Nanobody substitutions against a high-potential iron-sulfur protein

A tryptophan flanked by two alanines marks one loop of this site on a high-potential iron-sulfur protein from Betaproteobacteria. Other loops and a short, largely nonpolar helical stretch complete the surface. The binder is a 122-residue nanobody, numbered sequentially rather than by an antibody scheme. All structures and outcomes here come from computed models of the complex, not from measurement.

Target: MTSRREFIQIVPLAGAALFTGRSAMAAPVDEKDPQAVALGYVADAAKADKAKYKQFVAGSHCGNCALFQGKPTDATGNCPLFAGKQVNNKGWCSAWAKKA

Starting nanobody: QVQLVESGGGLVQAGGSLRLSCAASGSTLRLIPEGWYRQAPGKQRELVAVISADGDTGYADSVEGRSTISSDNAKNTVYLQLSSLKPEDTAVYYCNAMYLDLSRGGTLYSYWGQGTQVTVSS

This is the structural model for those sequences.
């Protein structure tokens, strides 16, 4: 108990052998994913297609987007436009919105 | 309030084609992506195709080359043309649209239709 009784996070390892998908970490968004292609998602905002996306705002990226569900310092986080996957904090897509 | 209504499903033989329609009604909204999803019995809902407000499209590998998503802005309708249908394409097909309201600091709204059944017989 090890380690200590505070406990309860523990997840005991007993059924632990079925850790497939054990991590809470969802897979990262692939730039080839259909949703990413349709929204112009890039893992690095410097690579955004600014000629195509005239709405691009200098300095915008997922980490300062209203939809980013991580801490501003997290390298990746959830975004509801890419359900089940993680966007890169430094990434960008055409649906970017300034955080209020 | 946006409402989405799917139509065009039905029973079709393998190798056949169907055109699904998703008509949107409600206030004037800026819809960021519109997409088609499907759910077969016992399976999770999966993305089929998506079209952005800019007209860019994306397709799941399972339907690439056999499907075309398009929009008719005058009719506020998004279409999914399915061809070379296979029994594996049997599912309820749902359309989805998302609206990002910039006037409220980026509030995201998500809308789903009721679904339309596609059944492909072998």

At the start, the binder's CDR2, helped by CDR1 and framework Leu47, meets the target's helix around Pro34 to Leu39 and reaches its Lys52 and Tyr53. CDR3 lays leucines against target Leu67, Pro80, Leu81 and Ala97. Each design is compared with its parent, the best sequence up to that point.

With p.Ile32Glu applied in CDR1, predicted binding to the target is reduced. Ile32 has no steady target contact in this parent, and the glutamate design yields no reliable pose. No lost contact accounts for the result, and the isoleucine stays.

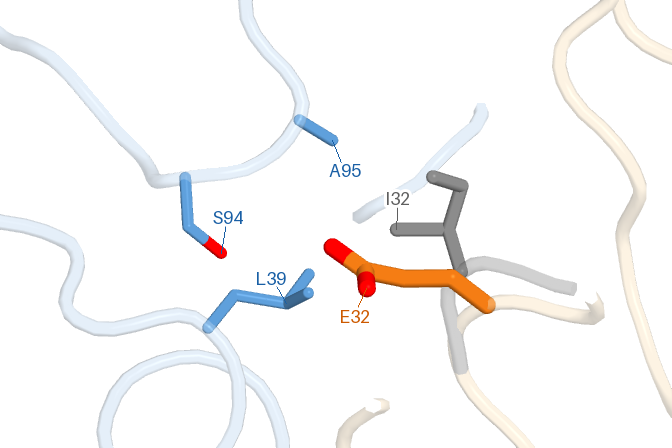
p.Ile32Glu laid onto the parent's pose near target Leu39, Ser94 and Ala95, with the old side chain gray, the new one orange and target residues blue. The close-ups each come from a single predicted structure, whose polar contacts are dashed; only those that persist from model to model count as bonds in the text.

With p.Leu102Tyr installed in CDR3, the nanobody is expected to be an equivalent binder. Leucine rests on target Ala97, while tyrosine covers both Ala95 and Ala97. These small side chains apparently leave room for a ring without rewarding the extra reach, so Leu102 is retained.

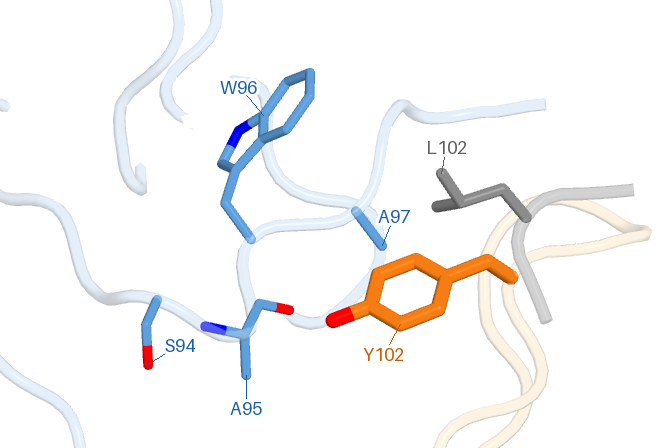
p.Leu102Tyr beside target Ser94, Ala95, Trp96 and Ala97.

The p.Leu108Lys design falls far short of the parent in predicted binding. This CDR3 leucine sits against target Pro80 and Leu81, and with lysine the complex cannot be modelled with confidence. A charged amine probably suits that nonpolar patch poorly, since it would shed water without finding a partner. Leu108 stays.

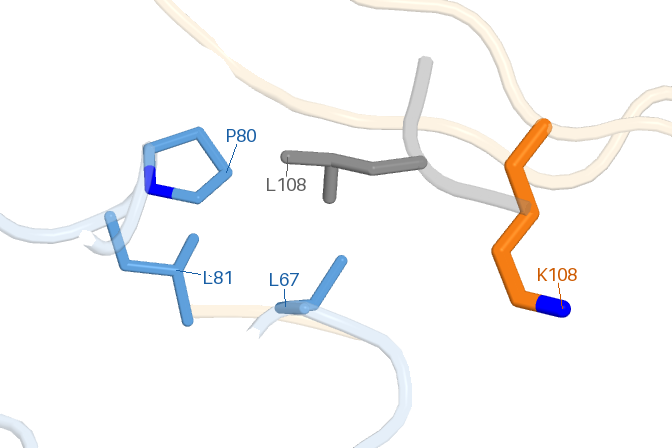
p.Leu108Lys superimposed on the parent's pose, with target Leu67, Pro80 and Leu81.

If the binder carries p.Ile32Tyr, it is predicted to bind about as strongly as before. Neither isoleucine nor tyrosine keeps steady contact with the target from this CDR1 position. The ring seems to be accommodated without being used, and the parent is unchanged.

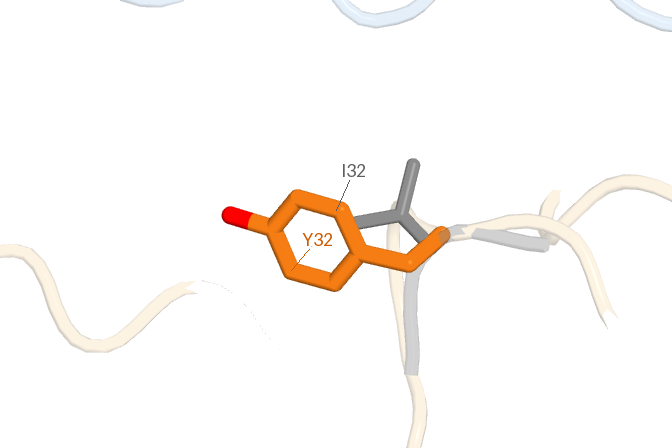
p.Ile32Tyr with the old binder laid onto the new pose, and no target residue close enough to draw.

In the modelled complex, the p.Asp56Gly design binds more favorably than the parent. The CDR2 aspartate lies against target Ala38, forms a salt bridge with Lys52 and hydrogen bonds to Tyr53, whereas glycine only grazes Ala38. The contacts alone would suggest the opposite result. Perhaps desolvating the carboxylate costs more than its partners repay, or glycine lets the loop settle more comfortably. This design becomes the parent.

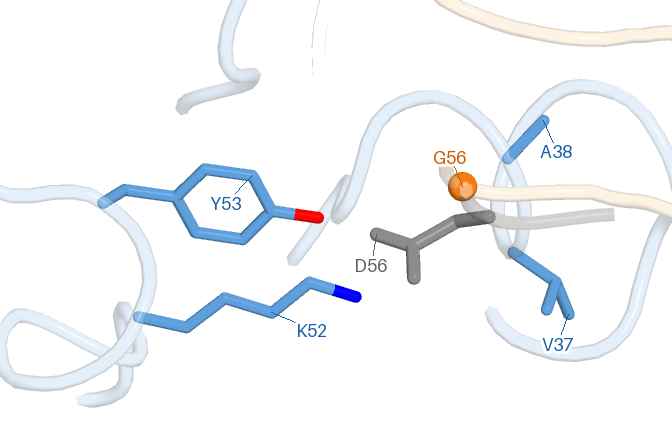
p.Asp56Gly next to target Val37, Ala38, Lys52 and Tyr53.

The predicted outcome of p.Ser52Pro is a large loss of binding. Binder Ser52, in CDR2, hydrogen bonds to the backbone of target Ala38, and the proline design has no dependable pose. Proline lacks both a hydroxyl and a backbone NH, and it restricts the chain, so the lost bond, a distorted loop or both may be responsible. Serine is kept.

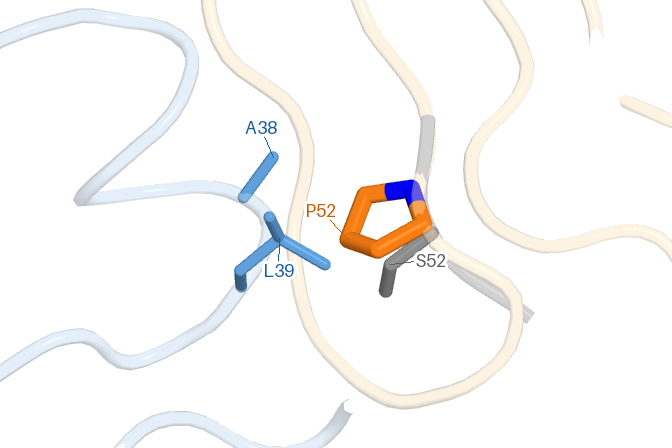
p.Ser52Pro placed on the parent's pose by target Ala38 and Leu39.

With p.Gly106Ala applied in CDR3, modelled binding is enhanced. Glycine only brushes target Ala66 and Leu67, while alanine packs against Ala66. The added methyl plausibly fills a small nonpolar gap and may also steady the loop. Ala106 joins Gly56 in the new parent.

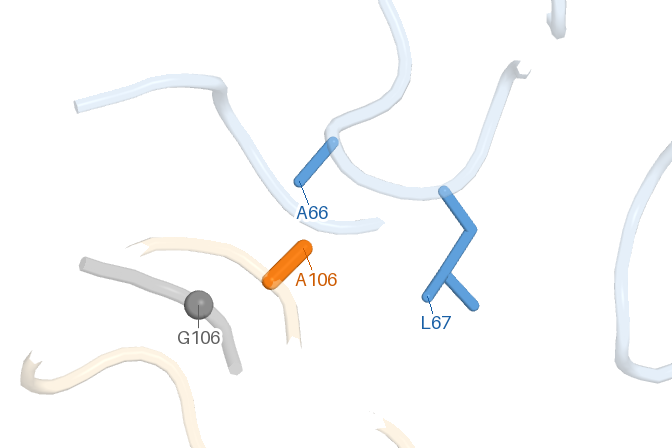
p.Gly106Ala facing target Ala66 and Leu67.

Installing p.Ala106Ser gives a binder predicted to match the parent. Serine preserves the packing on target Ala66 and adds a hydrogen bond to its backbone, and the pose shifts. The new bond may merely repay the hydroxyl's lost contact with water. Either small side chain appears to serve, and alanine remains.

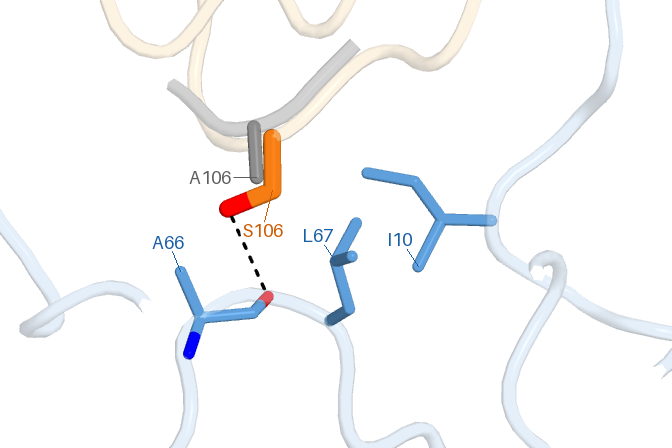
p.Ala106Ser near target Ile10, Ala66 and Leu67, with the old binder laid onto the new pose.

The p.Gly56Asp design, a reversion in CDR2, underperforms the parent in computed binding. Where glycine skims target Ala38 and Lys52, aspartate restores the packing on Ala38, the salt bridge to Lys52 and the hydrogen bond to Tyr53, with a shift in pose. The comparison thus favors glycine in both directions, despite the attractive polar contacts, and Gly56 stays.

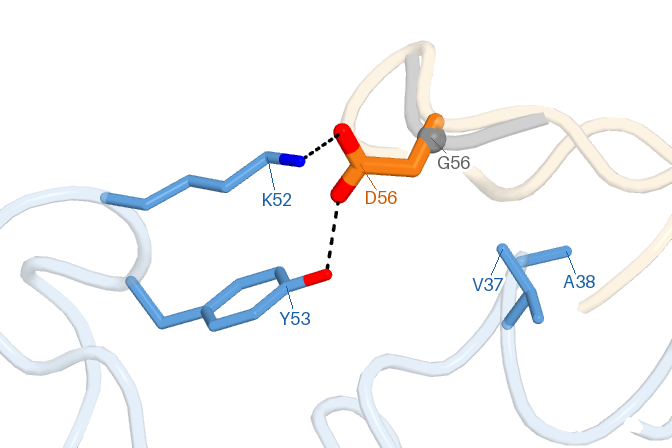
p.Gly56Asp by target Val37, Ala38, Lys52 and Tyr53, with the old binder superimposed on the new pose.

If p.Ile32Glu is made in the present parent, the nanobody is expected to bind about as strongly. Ile32 now lightly touches target Leu39, Leu81 and Ala95. Glutamate packs on Leu39, presumably through its methylenes, and neighboring binder Pro33 gains contact with that leucine too. The same substitution was unfavorable in the starting sequence, so its effect seems to depend on the rest of the binder. It is not adopted.

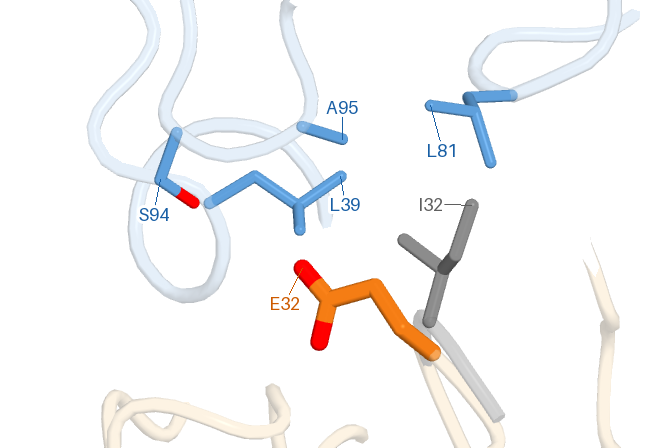
p.Ile32Glu among target Leu39, Leu81, Ser94 and Ala95.

In the predicted complex, the p.Thr57Tyr design binds less favorably than the parent. Threonine and tyrosine alike make only glancing contact from CDR2 with target Val37 and Ala38, but the pose moves. The ring earns no new packing and may disturb how the loop meets the helix. Thr57 is retained.

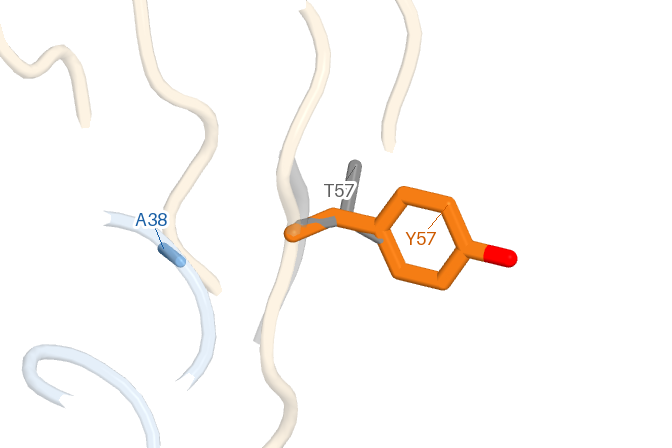
p.Thr57Tyr close to target Ala38.

For p.Gly58Ala, the computed outcome is a large drop in binding. This CDR2 glycine lies just within reach of target Pro34 and Ala38, and alanine leaves no credible pose. There may be no room for even a methyl against the helix, or the binder may need a backbone conformation that only glycine adopts easily. The parent keeps Gly58.

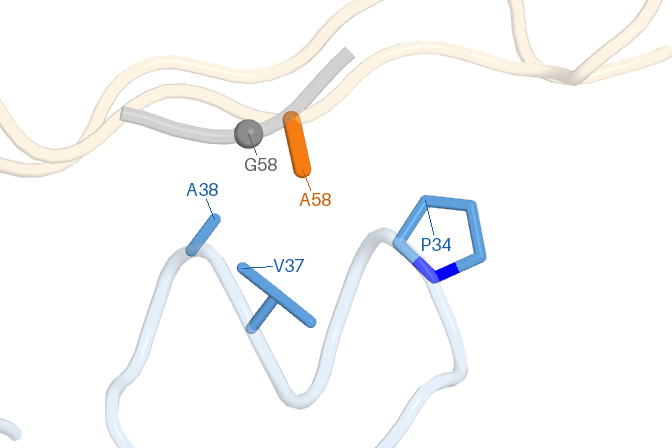
p.Gly58Ala opposite target Pro34, Val37 and Ala38.

With p.Tyr59Trp applied in CDR2, binding is predicted to weaken. Both aromatic residues have only marginal contact with target Pro34. The larger ring adds nothing there, although the contacts do not explain why it does worse. Tyrosine stays.

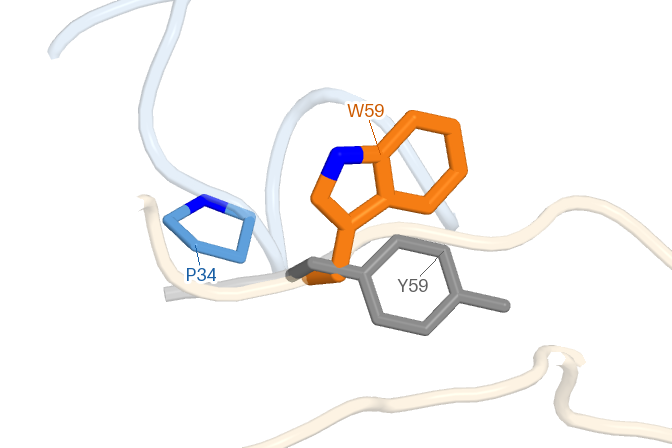
p.Tyr59Trp alongside target Pro34.

With p.Leu100Trp installed in CDR3, the models indicate an inferior binder. Tryptophan packs on target Leu67 as leucine does, but the pose shifts. A broad, rigid indole probably forces an adjustment that the smaller leucine avoids, while finding no further partner. Leu100 is kept.

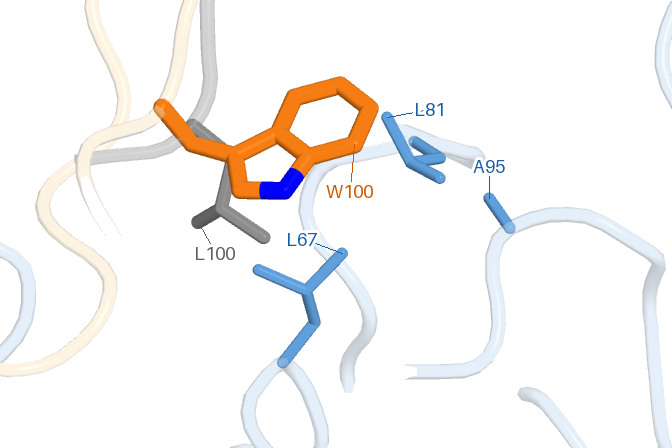
p.Leu100Trp near target Leu67, Leu81 and Ala95, with the old binder laid onto the new pose.

The p.Gly58Met design trails the parent by a wide margin in predicted binding. Glycine's light contact with target Pro34 and Ala38 again gives way to an uncertain pose. A long, flexible side chain fares as badly as a methyl, which suggests that this CDR2 position needs to have no side chain at all. Gly58 remains.

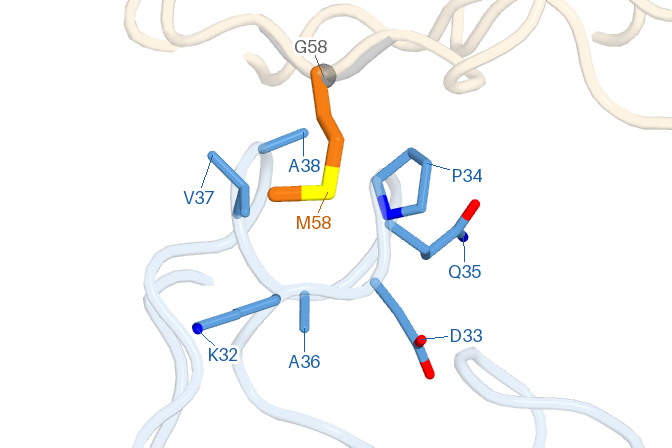
p.Gly58Met overlaid on the parent's pose beside target residues Lys32 through Ala38.

If p.Ser52Pro is introduced now, with Ala106 also present, the nanobody is expected to bind far less strongly. Serine still hydrogen bonds to the backbone of target Ala38, and proline again prevents a trustworthy model. The gain in CDR3 evidently does not offset this disruption of CDR2, so Ser52 stays.

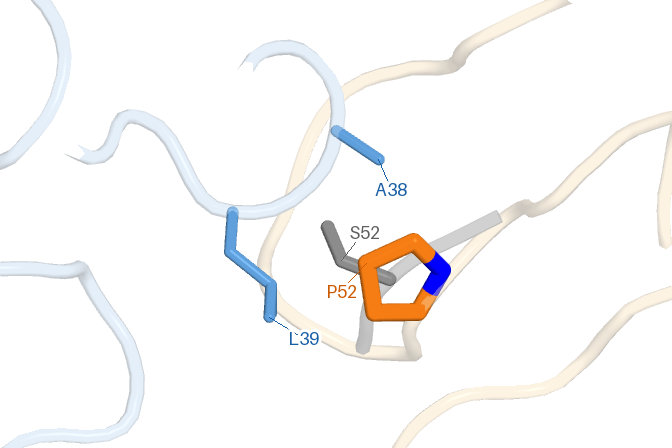
p.Ser52Pro laid onto the parent's pose next to target Ala38 and Leu39.

In the computed complex, the p.Met98Ile design binds less favorably than the parent. This CDR3 methionine just reaches target Leu81, whereas isoleucine holds no steady contact and the pose changes. The shorter, beta-branched side chain may lose that reach or support the loop differently. Met98 is retained.

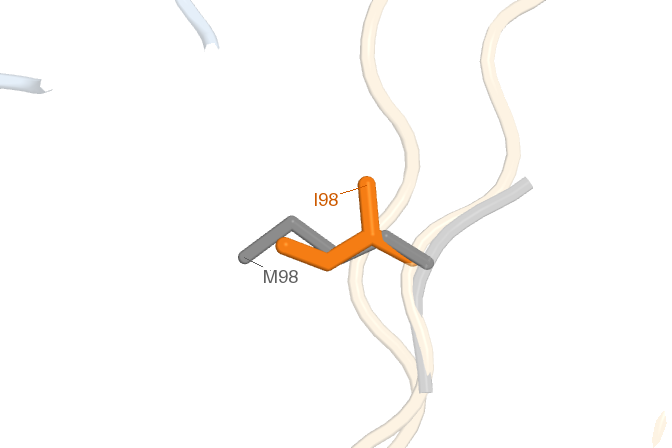
p.Met98Ile with the old binder superimposed on the new pose, and no target residue near enough to show.

The predicted outcome of p.Pro33Ile is a large improvement in binding. In this parent the CDR1 proline rests on target Leu81, while isoleucine packs against Gln35 and Leu39 in the helix. Binder Val50 meanwhile loses its contacts with target Gln35 and Ala38. Isoleucine probably fits this part of the helix well enough to outweigh those losses, and removing proline's backbone constraint may also help. This design becomes the parent.

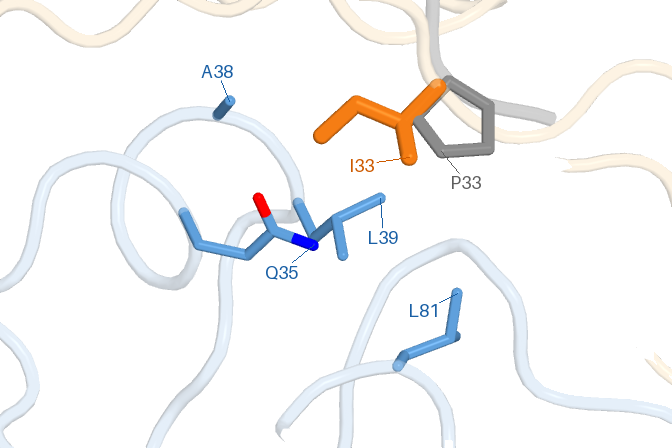
p.Pro33Ile amid target Gln35, Ala38, Leu39 and Leu81.

With p.Leu108Met applied in CDR3, predicted binding is maintained. Methionine keeps leucine's contacts with target Pro80 and Leu81 and extends to Leu67, while binder Met98 gains packing on Leu81. Set beside the lysine result, this suggests that nonpolar character matters more here than exact shape. The wider contact brings no clear advantage, so Leu108 stays.

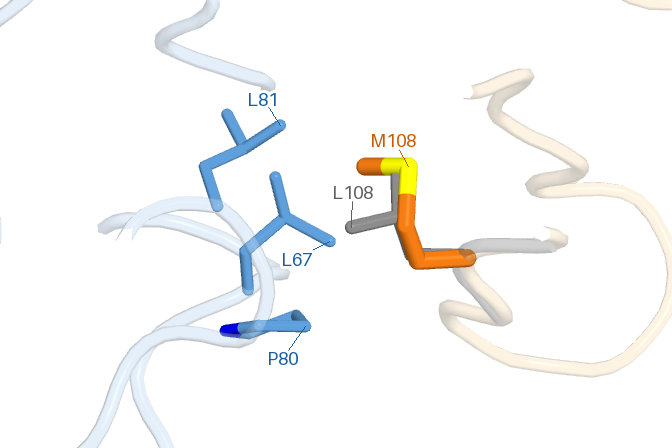
p.Leu108Met against target Leu67, Pro80 and Leu81.

The best design overall carries p.Pro33Ile, p.Asp56Gly and p.Gly106Ala. It is predicted to bind far better than the starting nanobody, and its interface is modelled with confidence.

Final nanobody: QVQLVESGGGLVQAGGSLRLSCAASGSTLRLIIEGWYRQAPGKQRELVAVISADGGTGYADSVEGRSTISSDNAKNTVYLQLSSLKPEDTAVYYCNAMYLDLSRGATLYSYWGQGTQVTVSS

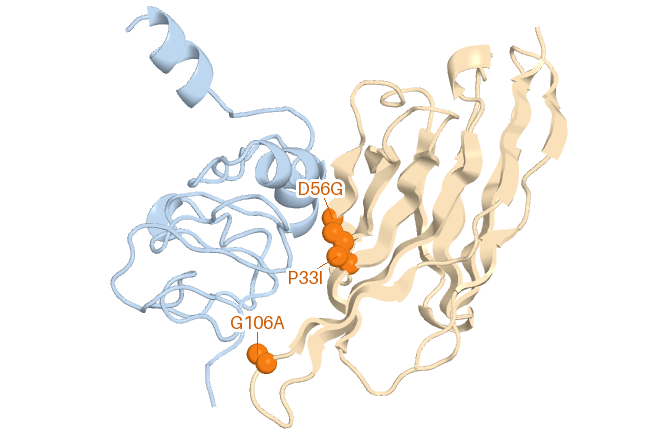
The whole final complex, with the target pale blue, the binder pale orange and side chains that differ from the start as orange spheres.

Against this target, the predictions favor moderate-sized nonpolar side chains around a few polar anchors. On the target's helix, binder Ile33 covers Gln35 and Leu39, while binder Leu47 and Val50 meet Pro34. Binder Ser52 hydrogen bonds to the backbone of target Ala38, and binder Asp54 packs on target Tyr53 and hydrogen bonds to Gln55 and Ser94. Leu47, Val50 and Asp54 were never varied, so their roles rest on contacts alone. CDR2 otherwise does best with glycine at 56 and 58, threonine at 57 and tyrosine at 59.

Across the target's loops, the models favor binder Leu100 on Leu67, leucine or tyrosine at 102 on Ala97, alanine or serine at 106 on Ala66, and leucine or methionine at 108 on Pro80 and Leu81. Methionine is preferred to isoleucine at binder position 98. Binder Ile32 ends up against target Leu81 and Ala95, though alternatives there were tried only in earlier parents.

The predictions argue most strongly against proline at binder position 52, a side chain at 58 and lysine at 108. They also disfavor added aromatic bulk at 57, 59 and 100, and aspartate at 56, even with its salt bridge to target Lys52.